# Side-chain swaps in a helical minibinder against a YceI family protein

The target was a YceI family protein from Actinomycetota, and the sequence used may represent a single domain of it. Its binding site combined strand, helix and loop residues, presenting aromatic side chains alongside polar and charged ones.

Target sequence: MATATQPLSGVYSVDPVHSSFGFAVKYMGVTTFKGTLDDVDATLTVTDGVAQLDGAAVVESISIRTPEQFRQHVLGDEFFAVEQHPHVTFSSDSVTLADDGSVTVGGRLTIRGVTKPVTATGTWSPEAELFGQRKAALAIAATVDRTDFGLNWNADLPTGGKALADDVTLTIELTLVAQGAGAGD

Starting sequence of the 71-residue binder: SALLARLEELQRQKAIRDRNFKLLMESLERQGGGDPKIKKKMFIHEHMIKNAKEDIERQIEEVIEEMKRQQ

In silico complex, binder last:
């Protein structure tokens, strides 16, 4: 097999202006309740063709800012419990950057202090130089069951079923900037 | 057209959501609309529905604009 050339090498840190962590969940049966965690950090480290992705998002940076009572419900013990669990974190077990631009990331996701395996898939772009910076991109998504993490807030609908679905789609878009003086370039 | 079918599906979803929300709010009111815990639940759902309304309205607008470009 011709080994896919990994154009990425060294350490990459997220550009927070051009990176995002989004979540979406079905509400009232069919429509979507969604938001973001706006303070996102991540590091992609590629050594000898082996990639490791580590990331964190600050729960208190959630896009739900008003009204304050709604925000405090989402940050509170019935949902994220932010005072005990201020971060959503991820550490990869595997990152496969395929030549066709696809990526598969397997790893451990921690929400509300509970760690579970997750697989995310999506796309990546090779390193390009823009205005003197070497940048790459990673856009991945995963579906998780929020009740696996203890996020159980819900209501029974009189028509049957629940107001809020268990499955949550996580969408992560990372702009990654190579660190150091070209990492020995 | 595929866009017309998408628009009709979004409008159907909106109707289902609105019915479920109305029935849930009526049920909560009957359980004790004066109870602070029930009032809090109603308040949370009122703000969750606002978020969901914004999303589906955006999707509908996008479909309508695409349909205009194809005409």
């Amino acid at each position: 097999m011709a080994t896919a050339t990994q154009p990425l090498s060294g350490v990459y840190s997220v550009d927070p202006v051009h990176s995002s962590f989004g979540f979406a969940v079905k509400y009232m049966g069919v429509t979507t309740f969604k938001g973001t965690l706006d303070d996102v950090d991540a590091t992609l480290t590629v050594t000898d063709g082996v990639a490791q992705l580590d990331g964190a998002a600050v729960v208190e940076s959630i896009s739900i800012r008003t009204p304050e009572q709604f925000r405090q419900h989402v940050l509170g013990d019935e949902f994220f419990a932010v005072e005990q669990h201020p971060h959503v974190t991820f550490s990869s077990d595997s990152v496969t950057l395929a030549d066709d631009g696809s990526v598969t990331v397997g790893g451990r996701l921690t929400i509300r202090g509970v760690t579970k395996p997750v697989t995310a898939t999506g796309t990546w772009s090779p390193e390009a130089e823009l205005f003197g910076q070497r940048k790459a991109a990673l856009a991945i998504a995963a579906t998780v069951d929020r009740t696996d993490f203890g996020l159980n807030w819900n209501a029974d609908l009189p028509t049957g079923g629940k107001a809020l679905a268990d499955d949550v789609t996580l969408t992560i878009e990372l702009t990654l900037v190579a660190q150091g003086a070209g990492a020995g370039d | 057209s595929a866009l017309l079918a998408r628009l009709e599906e979004l409008q159907r979803q909106k109707a289902i959501r609105d019915r479920n929300f109305k029935l849930l709010m009526e049920s909560l009111e009957r359980q004790g609309g004066g109870d602070p815990k029930i009032k809090k639940k109603m308040f949370i759902h009122e703000h969750m529905i606002k978020n969901a309304k914004e999303d589906i309205e955006r999707q509908i607008e996008e479909v309508i604009e695409e349909m205009k470009r194809q005409q």

At the outset, binder helix 1 lay against target M28, V30 and T31 and the loop around target P158. Helix 2 faced the target's aromatic Y27, F33, F70 and W153 and formed salt bridges with its K34 and E78. All structures and changes in binding described here were predicted by computation, and none was observed experimentally.

## Round 1: H47Q + I60M + R69K

H47Q + I60M + R69K scored far below the starting design, which remained the current lead. Binder H47 had rested on target P67 and F70, whereas Q47, in a shifted pose, only grazed target H87. Helix 1 also lost contacts with target V30, L157 and P158. Binder positions 60 and 69 had no stable target contact before or after, so any effect of theirs was presumably indirect.

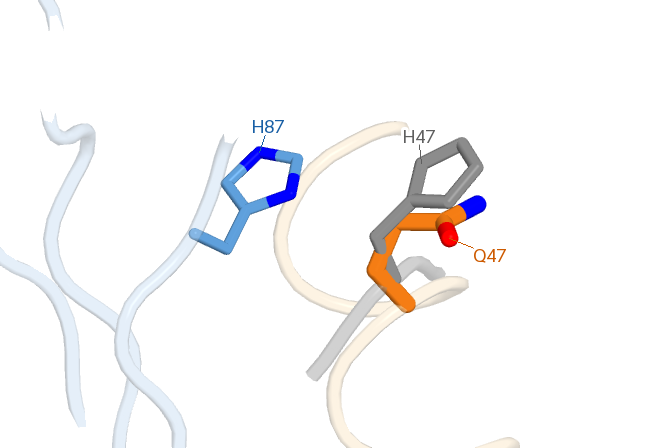
H47Q near target H87, with the old binder laid onto the new pose, the old side chain gray, the new one orange and target residues blue. In every panel, a dashed line is a polar contact in that particular model; a bond that most other predictions lack is treated as absent in the text.

## Round 2: H47Q

Alone, H47Q scored about level with the current lead and was not kept. Glutamine lay against target P67 and F70 as histidine had, although binder K40 lost its salt bridge to target E78. The ring thus appeared dispensable, and the previous drop probably involved I60M, R69K or the combination of swaps.

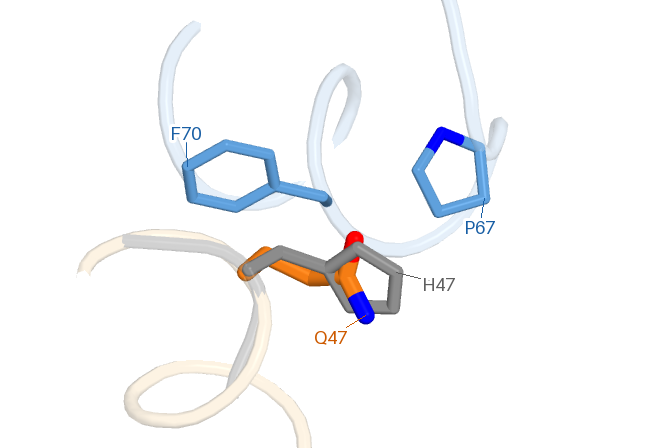
H47Q beside target P67 and F70.

## Round 3: F43L + I44N + M48F

F43L + I44N + M48F fell far below the current lead and was discarded. The original residues had together covered target P67, Q69, H73, L164 and the aromatic cluster. In the variant's different pose, binder L43 and N44 had no lasting partners, and F48 met target D41, A42, G55 and A56. Placing a polar asparagine against aromatic rings plausibly disfavored the original pose, but this swap was not isolated.

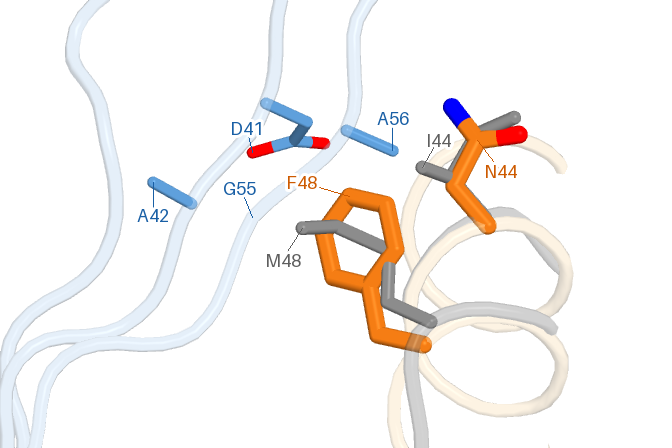
M48F and I44N with target D41, A42, G55 and A56, the old binder laid onto the new pose.

## Round 4: M48F

By itself, M48F scored below the current lead, so methionine stayed. Binder M48 had nestled among target Y27, F33, F70, W153 and L164. Phenylalanine kept these partners and added target F79, but binder L24 lost target A155 and L157, and binder K40 lost its salt bridge. In this background, a rigid ring may have fitted only at the expense of packing elsewhere.

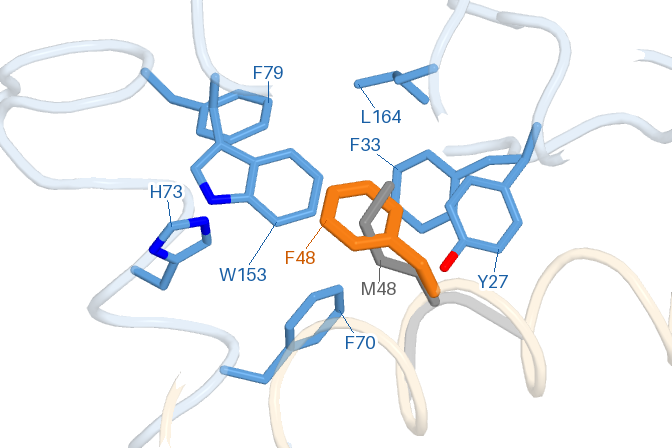
M48F among target Y27, F33, F70, F79, W153 and L164.

## Round 5: I49A

I49A scored above the starting design and became the current lead. Isoleucine on helix 2 had pressed against target Y27, which alanine only brushed. Packing was also lost between binder H45 and target Y27, and between binder L24 and target A155. The gain therefore came with less contact, suggesting that the branched side chain had crowded the tyrosine.

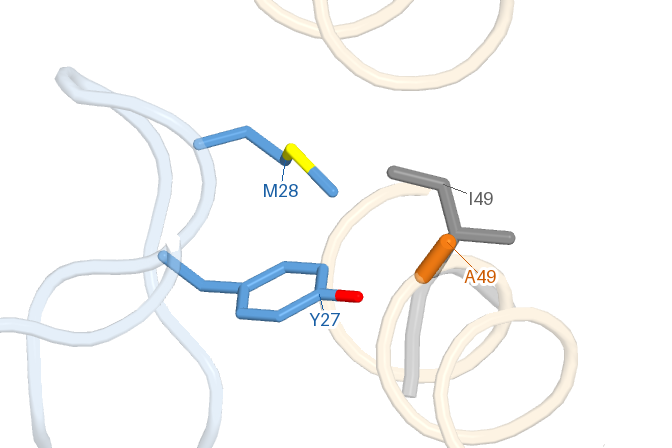
I49A beside target Y27 and M28.

## Round 6: R17Q + H47M + E54D

With R17Q + H47M + E54D, the design scored far above the current lead, and all three swaps were carried forward. On helix 1, Q17 preserved arginine's packing against target M28 and T31 and added a hydrogen bond to T31. Binder M47 offered target P67 and F70 a more hydrophobic partner than histidine, while position 54 stayed out of steady contact. Binder L24 regained target A155, and binder A52 reached target Y27. Both the hydrogen bond and the nonpolar packing may have helped, but the credit could not be divided.

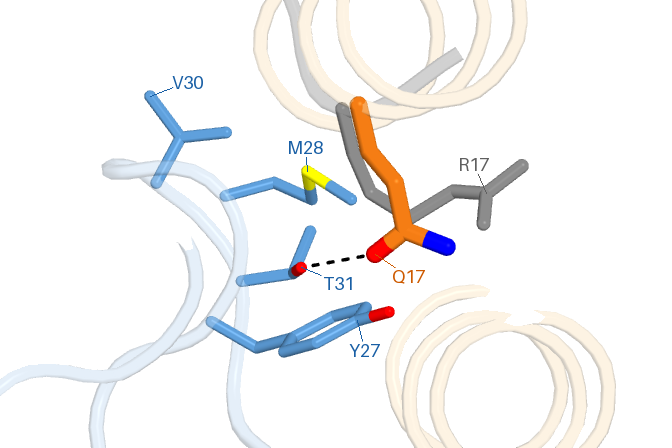
R17Q with target Y27, M28, V30 and T31.

## Round 7: Q17H + M47L + M48F + N51E

Q17H + M47L + M48F + N51E scored on a par with the current lead, which was retained. Binder H17 kept the hydrogen bond to target T31 and added packing with Y27, while binder L47 and F48 kept their predecessors' partners. Binder E51 still touched target F33 but lost the hydrogen bond to the K34 backbone, consistent with a carboxylate lacking asparagine's donor group. Binder F43 also left target P67 and F70. The earlier cost of M48F was either offset or absent in this background.

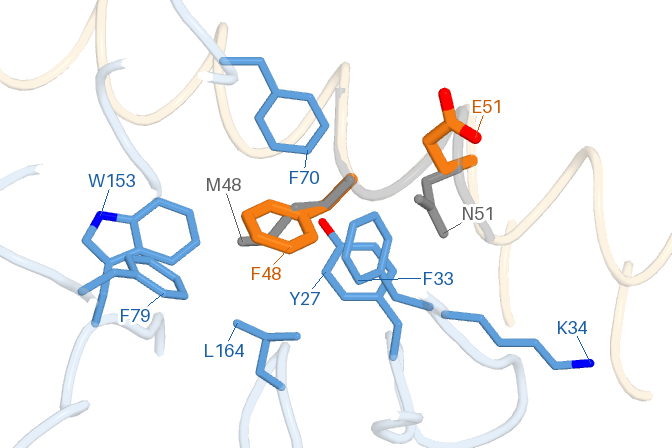
M48F and N51E with target Y27, F33, K34, F70 and W153.

## Round 8: S27Y + F43Y + I44W

S27Y + F43Y + I44W landed far below the current lead and was dropped. The tyrosine at binder position 27 leaned on target P158, which serine had scarcely reached. Binder Y43 traded target P67 for H73 and hydrogen-bonded to the F70 backbone, while binder W44 extended to target V74 and F79. However, binder N20 lost its hydrogen bond to target T159, and binder L24 left target A155 and L157. The added bulk may have pushed helix 1 and this loop apart.

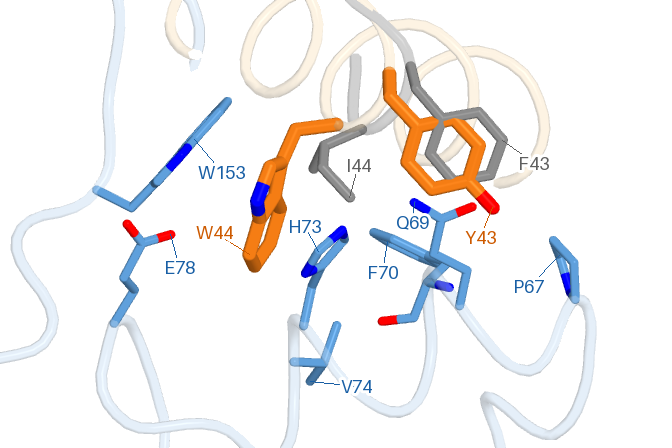
I44W and F43Y with target Q69, F70, H73, V74 and W153.

## Round 9: L23F + L24V + A52I

The variant L23F + L24V + A52I scored far below the current lead and was set aside. Binder F23 moved from target P158 to T159, and the shorter binder V24 kept target M28 but lost A155, L157 and P158. Binder I52 spread beyond target Y27 onto T31, T32 and F33, while binder N20 lost its hydrogen bond to the target M28 backbone. Reduced reach at position 24 and crowding at position 52 were both plausible causes.

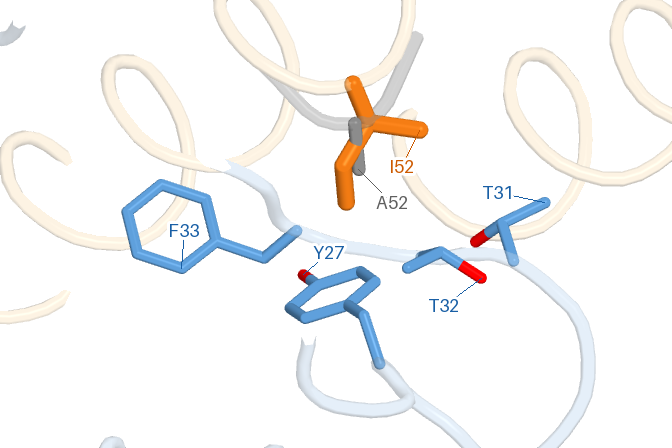
A52I against target Y27, T31, T32 and F33.

## Round 10: L23V + F43L + N51I

L23V + F43L + N51I came in below the current lead and was not adopted. Binder V23 still met target P158, but binder L43 lost target F70. Binder I51 touched target F33 and F70, yet its nonpolar side chain could not replace the hydrogen bond to the K34 backbone. Similar losses had been tolerated in round 7, so they did not fully explain the decline. Binder L24 also lost target A155.

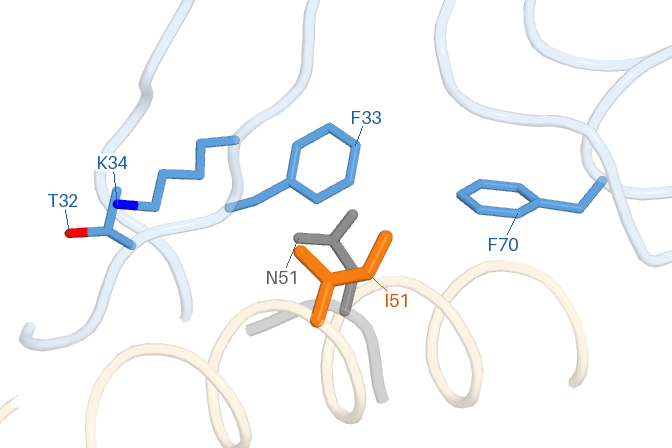
N51I with target T32, F33, K34 and F70.

## Round 11: L23H + K40R + K41Y

L23H + K40R + K41Y scored roughly even with the current lead and did not replace it. Binder H23 reached target T159 as well as P158, and binder R40 formed a salt bridge with target E78, which lysine had only skimmed. Binder Y41 exchanged lysine's contacts with target N154 and A155 for a hydrogen bond to E78 and packing against E78 and W153. The new polar pairings may have gained little because they competed with water.

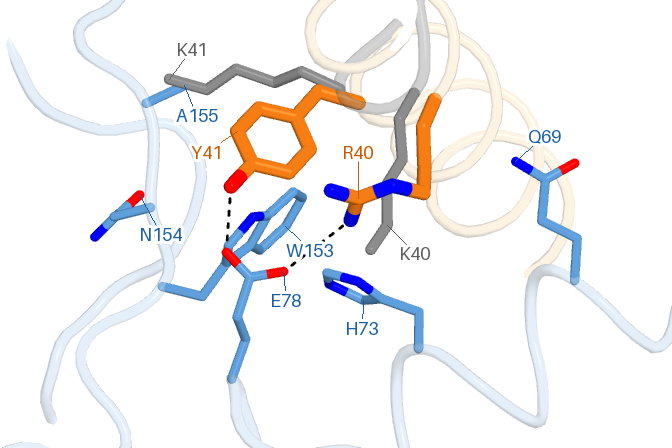
K41Y and K40R with target E78, W153, N154 and A155.

## Round 12: M47Q

M47Q left the design about level with the current lead, and methionine was kept. Both side chains rested on target P67 and F70. As in round 2, this position seemed permissive, making methionine's hydrophobicity an unlikely sole explanation for the gain in round 6.

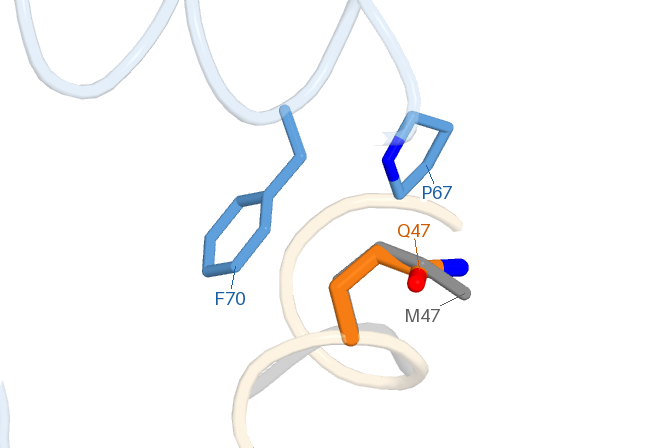
M47Q beside target P67 and F70.

## Round 13: Q13M + F21W + K41Y + M48L

Q13M + F21W + K41Y + M48L scored about the same as the current lead and was not carried forward. Binder M13 and W21 stayed on target V30 and M28, respectively, and binder Y41 again switched to target E78 and W153. Binder L48 retained target Y27, F33, F70 and W153 but lost F79 and L164. Leucine apparently covered enough of the aromatic cluster, at least alongside these swaps.

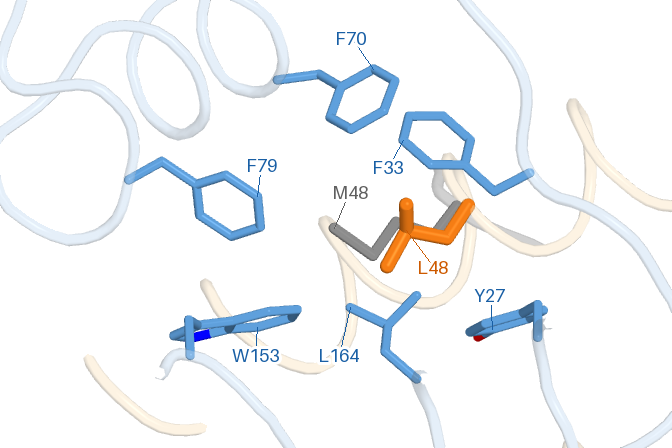
M48L among target Y27, F33, F70, F79, W153 and L164.

## Round 14: K14E + Q17H + F21V + H45N

K14E + Q17H + F21V + H45N scored above the current lead and took its place. Binder H17 kept the hydrogen bond to target T31 while trading M28 for Y27, and the smaller binder V21 still reached target M28. Binder N45 preserved the hydrogen bonding to target Y27 and the packing with W153, but lost A155. Binder position 14 had no stable target partner in either form. Elsewhere, binder S27 settled on target P158, and binder N20 lost its bond to target T159. Smaller side chains at 21 and 45 may have eased the fit, although neither was tested alone.

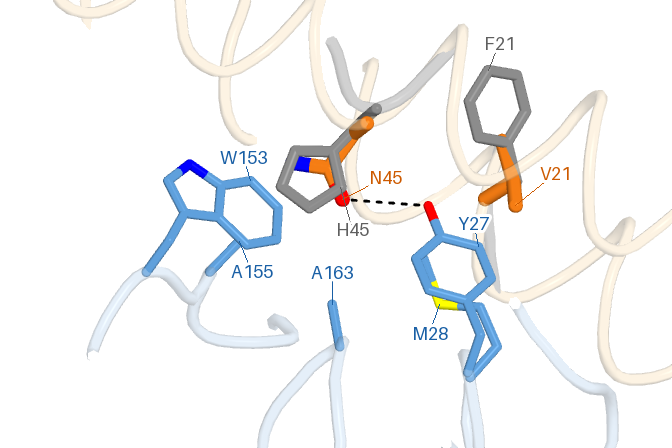
H45N and F21V with target Y27, M28, W153 and A155.

## Round 15: I16W + K41R + A52G + I56G

I16W + K41R + A52G + I56G scored far below the current lead and was rejected. Binder I16, K41, A52 and I56 had touched target V30, A155, Y27 and T31, respectively. The variant could not be placed reliably, so its contacts were unknown. Glycine removes side-chain packing and tends to destabilize helices, making a weakened helix 2 one possible explanation.

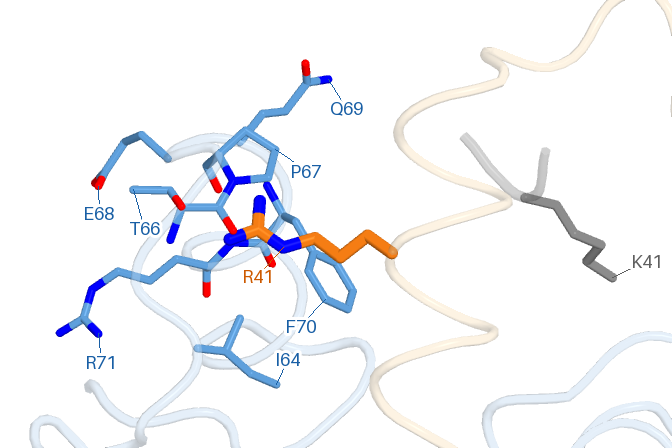
K41R with target I64 and T66 through R71, the variant laid onto the earlier design's pose.

## The final design and the target's preferences

The best design came from round 14 and carried K14E + R17H + F21V + H45N + H47M + I49A + E54D relative to the start. It scored far above the starting design, and its interface was predicted with confidence.

Final sequence: SALLARLEELQRQEAIHDRNVKLLMESLERQGGGDPKIKKKMFINEMMAKNAKDDIERQIEEVIEEMKRQQ

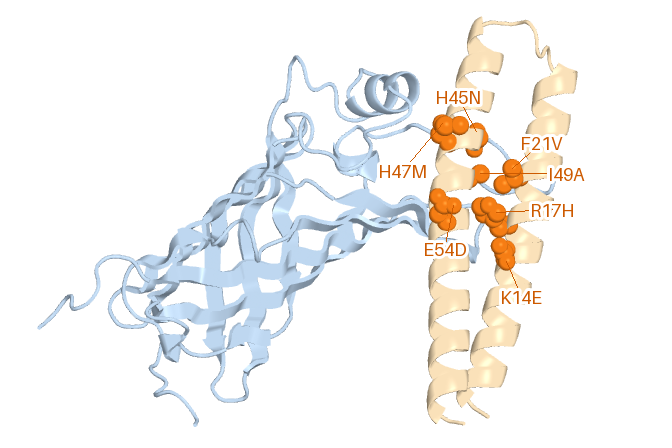
The final complex, with the target pale blue, the binder pale orange and side chains that differ from the start as orange spheres.

The predictions favored a hydrophobic helix 2 face, with binder F43, I44 and M48 covering the target's aromatic cluster. Around target Y27, they favored alanine at binder positions 49 and 52 and a compact hydrogen-bonding residue at 45, although only the benefit of I49A was isolated. In the best model, binder N51 and D55 engaged the backbone and charge of target K34, respectively. On helix 1, the preferred pattern was glutamine or histidine at 17 for target T31, asparagine at 20 for the target M28 backbone, and leucine at 24 for the target loop at A155 and L157. Binder position 47 tolerated both polar and nonpolar side chains.

The predictions disfavored combinations that put a polar or very large residue at binder position 44, shortened 24 while enlarging 52, or introduced glycines into helix 2. Overall, they favored moderately sized side chains that let both helices sit on the target together over bulk that added local contacts at the expense of others.